# Substitutions in a minibinder against RQC P-site tRNA stabilizing factor

The target is RQC P-site tRNA stabilizing factor from the Terrabacteria group.

Target sequence: MRLDRYLKVSRLIKRRSVAKEVADGGSIFVNGRVAKPSTEVKIGDELELKLGRNIIGVKVVLLLDHADVLQAEEMYEILYQESMTERRS

Starting binder sequence: ELRPLGGYTAVISSRAIGDRARVDLFRYRAYEDEDGNTIERRRSVATLRPKSSESAGELLAEILAEFDRAGVPVPLEQVERFVREFARRYLQ

This is the structural model for those sequences.
């Protein structure tokens, strides 16, 4: 399944155009390697999404061609989250 | 490289999914980097998807058990407050 479609169907990124832009920018990693929008996603893959000052790590659990809100939540497990807040001193 | 700003603590969050909620349990720690930025890290302990028929007492016990298994300290009052609000929203 294409990475950009997976991100949209799973609702990890709501709009596919945003998912494509983020992946093209080198901000998405599949199993530790930078990915492209067309990168194949498989069950068991670990995705890291660098979204500004936030990072989310997920494990791919299920691949669906289409999903409602409940089904989308079943497509992944959250592994970790990280956020950064700048502090001037 | 990263300097801890305290010990590990518990974070509990929920998000509505249709007529149910997803409950995420995290082990949390904050750090300071070399430039003085604050880095907050959450590592998943468990994800719960309570059914509408689940009692508040059952959910409370599940959350406490998961944090206990993970060795993550959590004040009982914190979990009680979360479960009370969760039950109120679901029943209302």
């Amino acid at each position: 399944m294409r990475l950009d479609r997976y991100l949209k169907v799973s609702r990890l990124i709501k709009r596919r155009s945003v998912a494509k832009e983020v992946a093209d920018g080198g901000s998405i990693f599949v199993n530790g390697r930078v990915a492209k929008p067309s990168t194949e996603v498989k069950i068991g893959d670990e995705l890291e999404l660098k979204l500004g000052r936030n990072i989310i790590g997920v494990k791919v659990v299920l691949l669906l061609d289409h999903a409602d809100v409940l089904q989308a939540e079943e497509m992944y497990e959250i592994l970790y989250q990280e956020s950064m807040t700048e502090r001037r001193s | 490289e990263l300097r801890p700003l305290g010990g590990y603590t518990a974070v509990i969050s929920s998000r509505a999914i249709g007529d149910r909620a997803r409950v995420d349990l995290f082990r949390y720690r904050a750090y300071e980097d070399e430039d003085g930025n604050t880095i907050e890290r959450r590592r998943s302990v468990a994800t719960l998807r309570p059914k509408s028929s689940e009692s508040a007492g059952e959910l409370l016990a599940e959350i406490l058990a998961e944090f206990d298994r993970a060795g993550v300290p959590v004040p009982l009052e914190q979990v009680e407050r979360f479960v009370r609000e969760f039950a109120r929203r679901y029943l209302q």

All structures and binding effects here come from computed models of the complex, not from measurements.

## Design 1: arginine 43 to glutamine

Changing binder arginine 43 to glutamine leaves predicted binding unchanged. On the binder's third strand, either side chain only grazes target Leu79 and Tyr80, so the positive charge seems to add little. The starting binder remains the parent sequence.

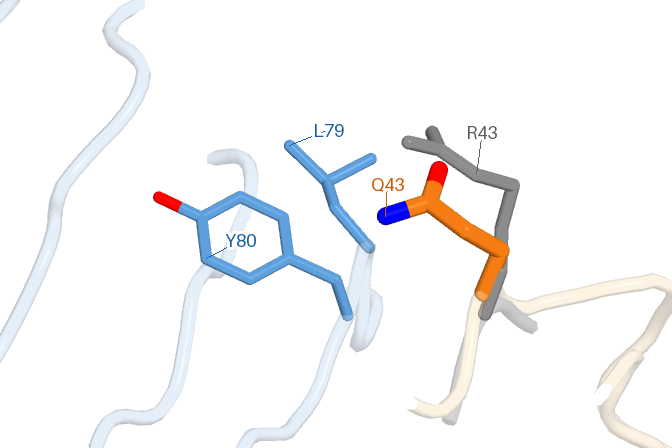
Arginine 43 to glutamine beside target Leu79 and Tyr80, with the old side chain in gray, the new one in orange and target residues in blue. Each close-up shows one of several predicted models, with close polar atoms joined by dashes; the text counts only contacts that most of the models share.

## Design 2: phenylalanine 26 to leucine

The phenylalanine 26 to leucine variant and the parent sequence are predicted to bind about equally. On the second strand, the phenylalanine ring rests against target Ile78, while the smaller leucine makes no lasting contact. New hydrogen bonds, from binder Arg22 to the target Tyr76 backbone and from binder Glu40 to target Ser83, may compensate. Phe26 stays.

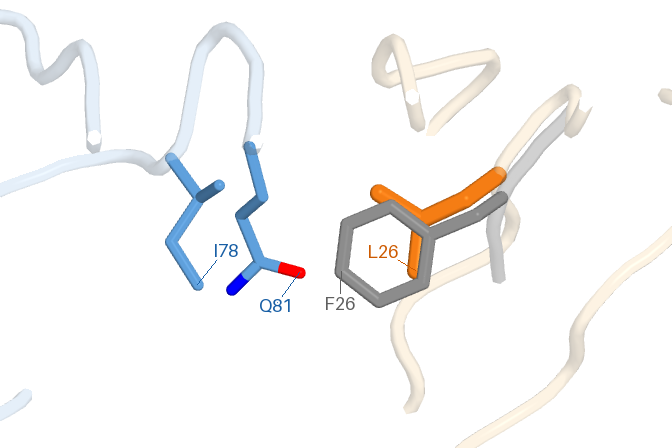
Phenylalanine 26 to leucine, with target Ile78 and Gln81.

## Design 3: isoleucine 39 to lysine

After the substitution of isoleucine 39 to lysine, the binder is predicted to bind more weakly. Isoleucine, on the third strand, lies against target Glu82 and Met84. Lysine keeps only Met84 and forms no salt bridge with Glu82 despite its opposite charge. A branched hydrophobic side chain probably fits this surface better, and Ile39 is retained.

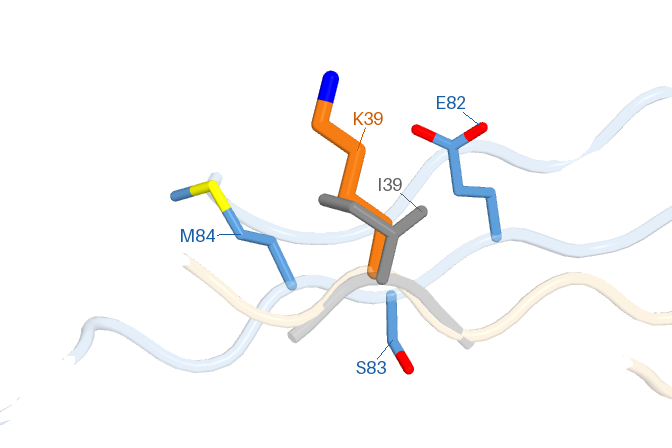
Isoleucine 39 to lysine, with target Glu82, Ser83 and Met84.

## Design 4: arginine 42 to tyrosine

With arginine 42 changed to tyrosine, predicted binding is stronger than for the parent sequence. Both residues pair backbone to backbone with target Gln81, but tyrosine also lies against that residue, and nearby binder Glu40 gains a hydrogen bond to target Ser83. The flat ring may reinforce the third strand's pairing with the target. This design becomes the parent sequence.

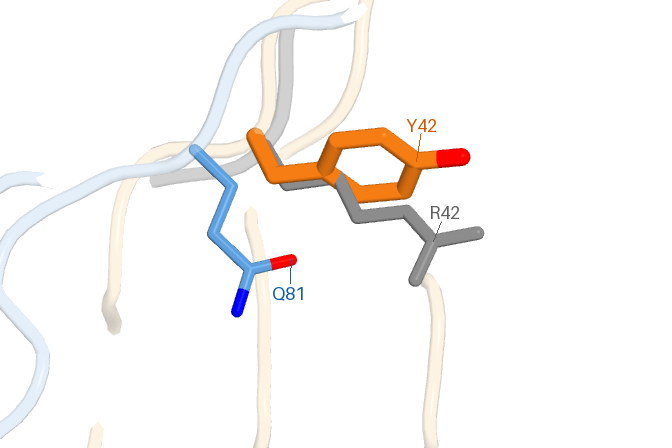
Arginine 42 to tyrosine, with target Gln81.

## Design 5: arginine 41 to tyrosine

Changing arginine 41 to tyrosine greatly weakens predicted binding. This third-strand arginine forms a salt bridge with target Glu82. Tyrosine still touches Glu82 and also reaches target Tyr80, but cannot pair charges. The lost bridge is the likely cost, and new links from binder Arg20 to target Glu74 and from binder Arg22 to the target Glu73 backbone do not make up for it. Arg41 stays.

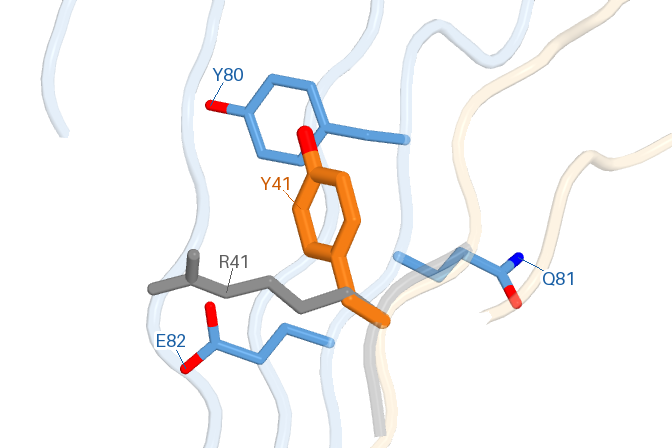
Arginine 41 to tyrosine, with target Tyr80, Gln81 and Glu82.

## Design 6: serine 44 to alanine

The serine 44 to alanine variant matches the parent sequence in predicted binding. Removing the hydroxyl costs a hydrogen bond to the target Ile78 backbone, but alanine keeps both the backbone pairing and the close contact with target Leu79. The hydroxyl therefore looks dispensable at this third-strand position. The substitution is not carried forward.

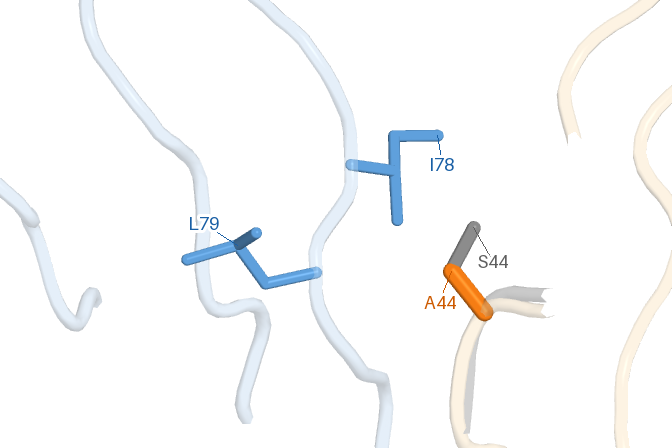
Serine 44 to alanine, with target Ile78 and Leu79.

## Design 7: threonine 38 to leucine

Following the change of threonine 38 to leucine, the binder is expected to bind as strongly as before. The third strand keeps its backbone hydrogen bond to target Thr85, and leucine adds contact with that residue to no evident benefit. The main chain seems to do the work here. The parent sequence keeps Thr38.

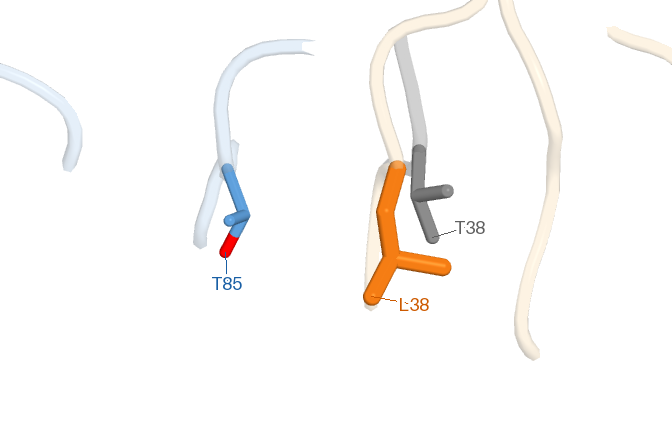
Threonine 38 to leucine, with target Thr85.

## Design 8: asparagine 37 to methionine

With asparagine 37 changed to methionine, modelled binding is much weaker than for the parent sequence. Asparagine, on the third strand, sits against target Met84 and Glu86 and hydrogen bonds to the target Arg87 backbone. Methionine touches target Met84, Thr85 and Glu86 but loses that bond. Gains elsewhere, including a salt bridge from binder Arg20 to target Glu74, do not rescue it, suggesting that the short polar amide matters. Asn37 stays.

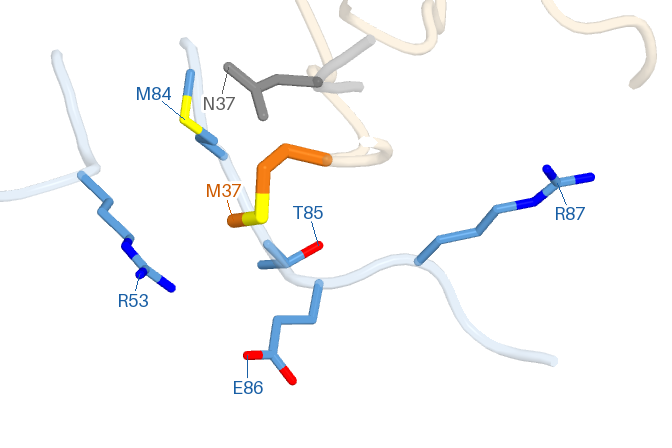
Asparagine 37 to methionine, with target Arg53, Met84, Thr85, Glu86 and Arg87.

## Design 9: glycine 36 to aspartate

Changing glycine 36 to aspartate has essentially no effect on predicted binding. Glycine, on the third strand, hardly reaches target Arg87. Aspartate leans against it, but the opposite charges form no salt bridge, which may be why the contact brings no gain. The parent sequence is unchanged.

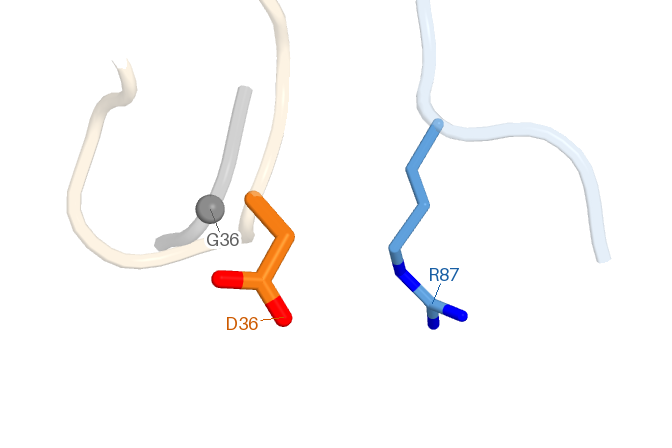
Glycine 36 to aspartate, with target Arg87.

## Design 10: arginine 22 to glutamate

Compared with the parent sequence, the arginine 22 to glutamate variant is predicted to bind far more weakly. From the second strand, arginine forms a salt bridge with target Glu73 and touches target Ile78. Glutamate holds neither, and binder Ile17 moves from target Val69, Leu70 and Glu73 to Glu74. Repulsion from this acidic helix plausibly displaces the binder. Arg22 is retained.

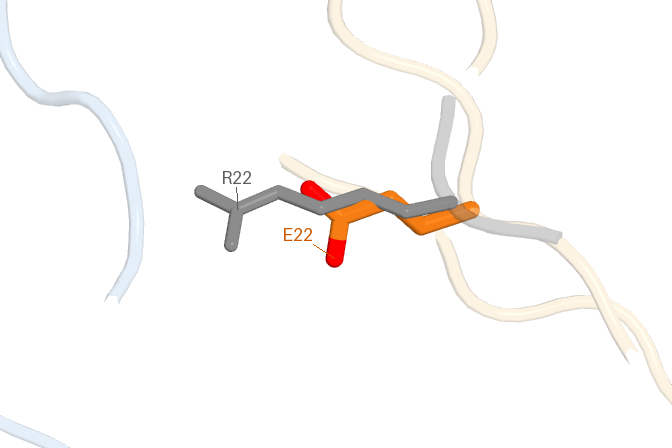
Arginine 22 to glutamate, with the old binder laid onto the new pose and no target residue close enough to draw.

## Design 11: asparagine 37 to isoleucine

After the substitution of asparagine 37 to isoleucine, the binder is predicted to bind much more weakly. The variant cannot be placed reliably on the target, so its contacts are unknown. Like methionine, isoleucine has no side-chain group to replace the hydrogen bond to the target Arg87 backbone, which again points to the amide. Asn37 stays.

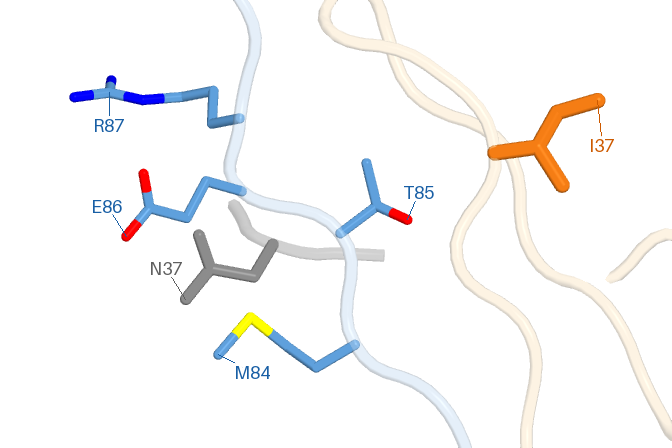
Asparagine 37 to isoleucine, with the variant laid onto the earlier design's pose beside target Met84, Thr85, Glu86 and Arg87.

## Design 12: arginine 15 to glutamine

With arginine 15 changed to glutamine, computed binding is about the same as for the parent sequence. This first-strand position gives up its salt bridge to target Glu73, and binder Arg22 loses touch with target Ile78. Arg22 still pairs with Glu73, however, which may make the charge at position 15 redundant. The substitution is not kept.

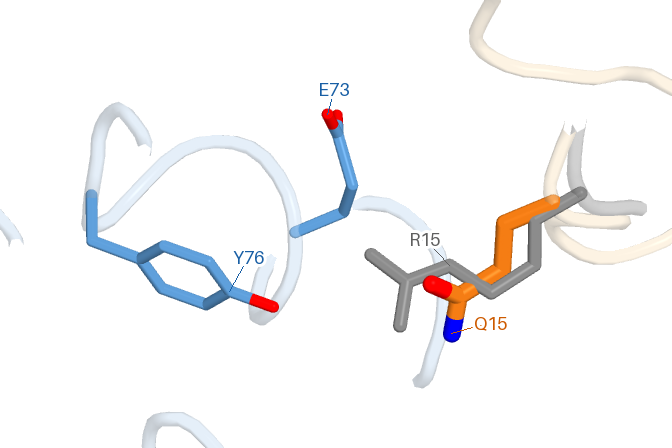
Arginine 15 to glutamine, with target Glu73 and Tyr76.

## Design 13: phenylalanine 26 to glutamine

Changing phenylalanine 26 to glutamine weakens predicted binding. Glutamine trades hydrophobic contact with target Ile78 for a hydrogen bond to target Gln81. Leucine also loses Ile78 but without penalty, so the cause may lie in glutamine's polarity or in wider loosening: binder Ile17 leaves target Val69, binder Arg22 leaves Ile78, and binder Glu40 loses a hydrogen bond to target Ser83. Phe26 stays.

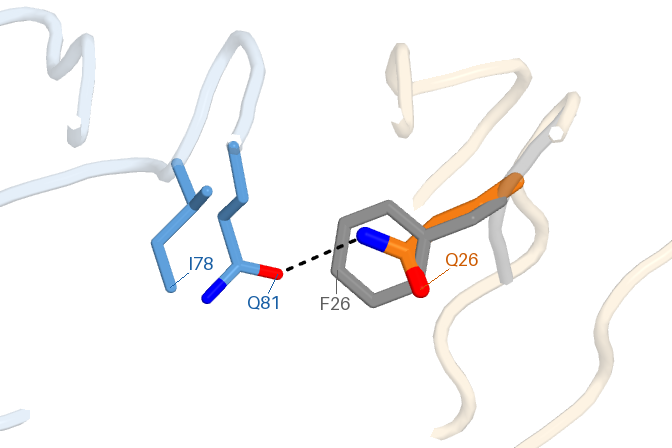
Phenylalanine 26 to glutamine, with target Ile78 and Gln81.

## Design 14: arginine 49 to glutamine

Against the parent sequence, the arginine 49 to glutamine variant is the weaker predicted binder. This loop arginine only brushes target Glu73 and Tyr76, and glutamine has no stable contact, so direct interactions explain little. Binder Ile17 again slips from target Val69, Leu70 and Glu73 to Glu74, hinting that the positive charge helps position the binder on the acidic helix. Arg49 is retained.

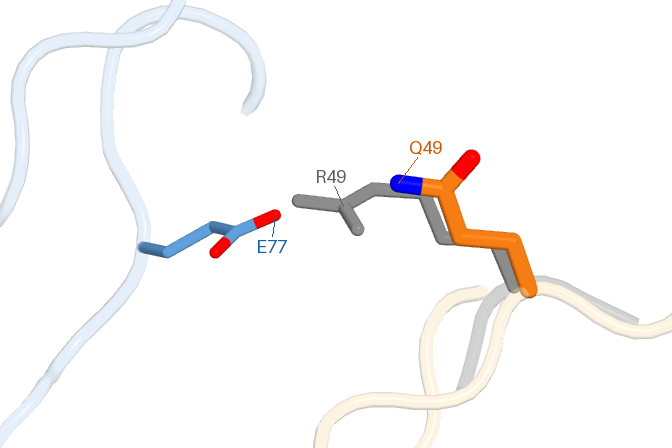
Arginine 49 to glutamine near target Glu77, with the old binder laid onto the new pose.

## Design 15: tyrosine 42 to asparagine

Following the change of tyrosine 42 to asparagine, the binder is expected to bind more weakly. Backbone pairing with target Gln81 survives, but the shorter side chain no longer lies against it. Binder Arg22 also loses its salt bridge to target Glu73 and its contact with target Ile78, so both local and distant losses may contribute. Tyr42 stays.

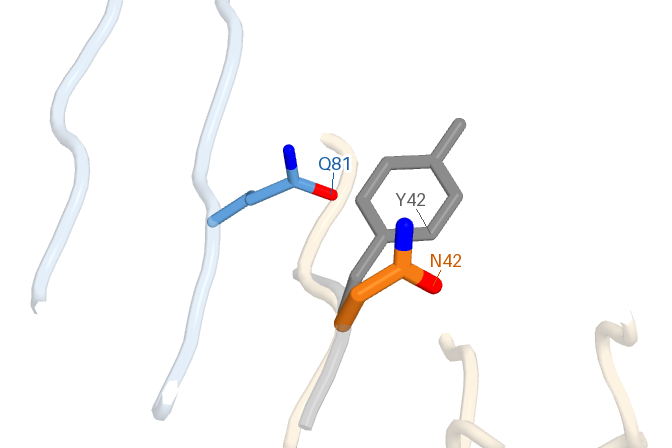
Tyrosine 42 to asparagine, with target Gln81.

## Design 16: phenylalanine 26 to tryptophan

With phenylalanine 26 changed to tryptophan, predicted binding is stronger than for the parent sequence. The larger ring keeps target Ile78 and extends to target Tyr80 and Gln81, apparently covering surface that the smaller side chains cannot span. Binder Arg22 leaves Ile78 to settle against target Glu73, and binder Arg49 gains a salt bridge to that glutamate. This design, carrying Trp26 and Tyr42, becomes the parent sequence.

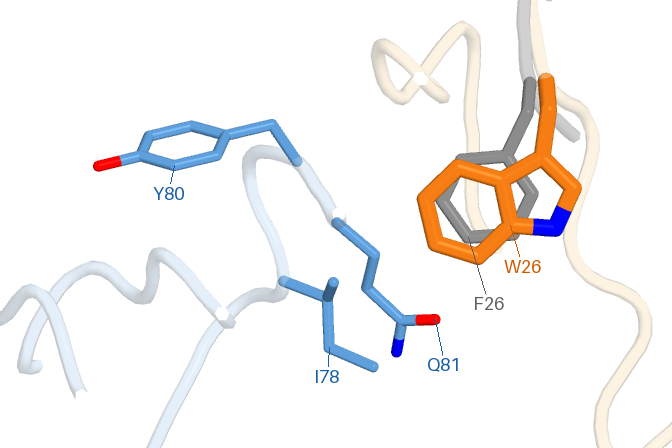
Phenylalanine 26 to tryptophan, with target Ile78, Tyr80 and Gln81.

## Design 17: glycine 36 to alanine

Changing glycine 36 to alanine weakens modelled binding. Alanine gains contact with target Arg87, but losses elsewhere include the salt bridge from binder Arg49 to target Glu73 and the hydrogen bond from binder Ser44 to the target Ile78 backbone. The larger aspartate is tolerated in the earlier parent sequence, so simple crowding is unlikely, and the local contacts do not explain the result. Gly36 stays.

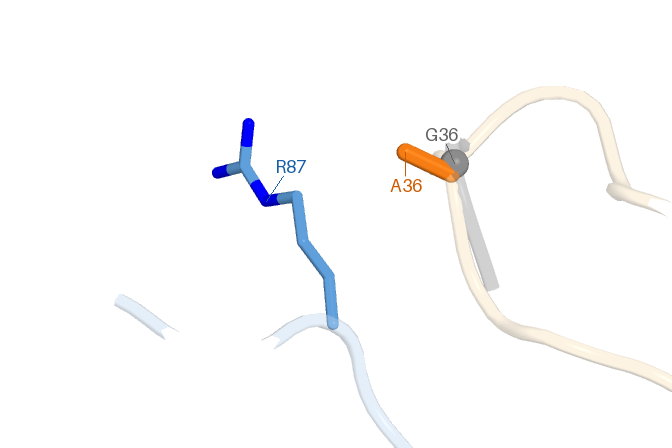
Glycine 36 to alanine, with target Arg87.

## Design 18: tyrosine 42 to methionine

Relative to the parent sequence, the tyrosine 42 to methionine variant is predicted to bind far more weakly. Methionine keeps both backbone pairing and contact with target Gln81, so touching that residue is not enough. Binder Trp26 loses target Tyr80, binder Glu40 loses a hydrogen bond to target Ser83, and binder Arg22 sits less closely on target Glu73. The rigid tyrosine ring may support the surrounding interface in a way a flexible chain cannot. Tyr42 is retained.

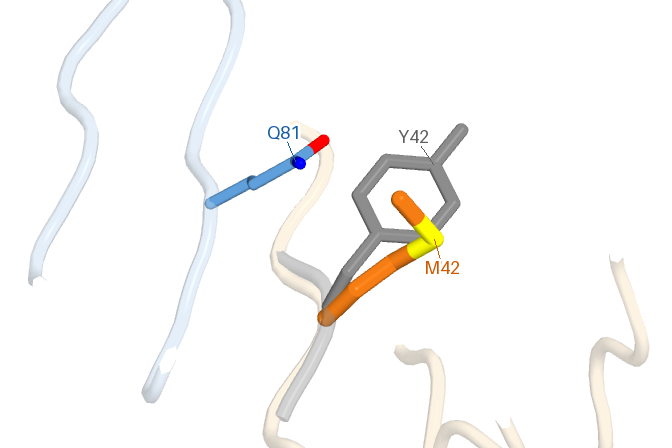
Tyrosine 42 to methionine, with target Gln81.

## The resulting binder

Design 16 is the best overall. It combines arginine 42 to tyrosine with phenylalanine 26 to tryptophan, has a confidently modelled interface, and is predicted to bind far better than the starting binder.

Final sequence: ELRPLGGYTAVISSRAIGDRARVDLWRYRAYEDEDGNTIERYRSVATLRPKSSESAGELLAEILAEFDRAGVPVPLEQVERFVREFARRYLQ

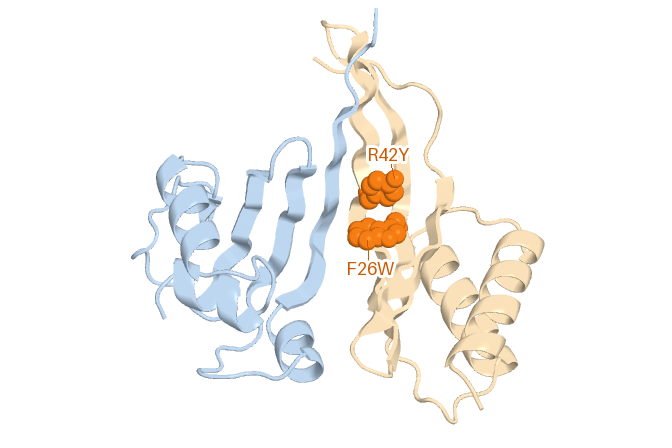
The whole final complex, with the target in pale blue, the binder in pale orange and the side chains that differ from the start as orange spheres.

## What this target wants from a binder

The predictions favor a binder strand whose backbone pairs with target Leu79, Gln81, Ser83 and Thr85, here through binder positions 44, 42, 40 and 38. Along that strand they favor asparagine at 37 for the target Arg87 backbone, hydrophobic isoleucine at 39 against target Glu82 and Met84, positive arginine at 41 for Glu82, and aromatic tyrosine at 42 against Gln81. On the second strand, a large aromatic at 26 covers target Ile78, Tyr80 and Gln81. At the target helix, they favor positive charge at binder positions 22 and 49 near target Glu73, with binder Ile17 seated on target Val69 and Leu70.

Binder positions 15, 38, 43 and 44 tolerate the substitutions tried, while position 36 gives mixed results. The predictions argue against an acidic residue at 22, hydrophobic replacements at 37, loss of charge at 41 or 49, lysine at 39, glutamine at 26 and loss of the ring at 42.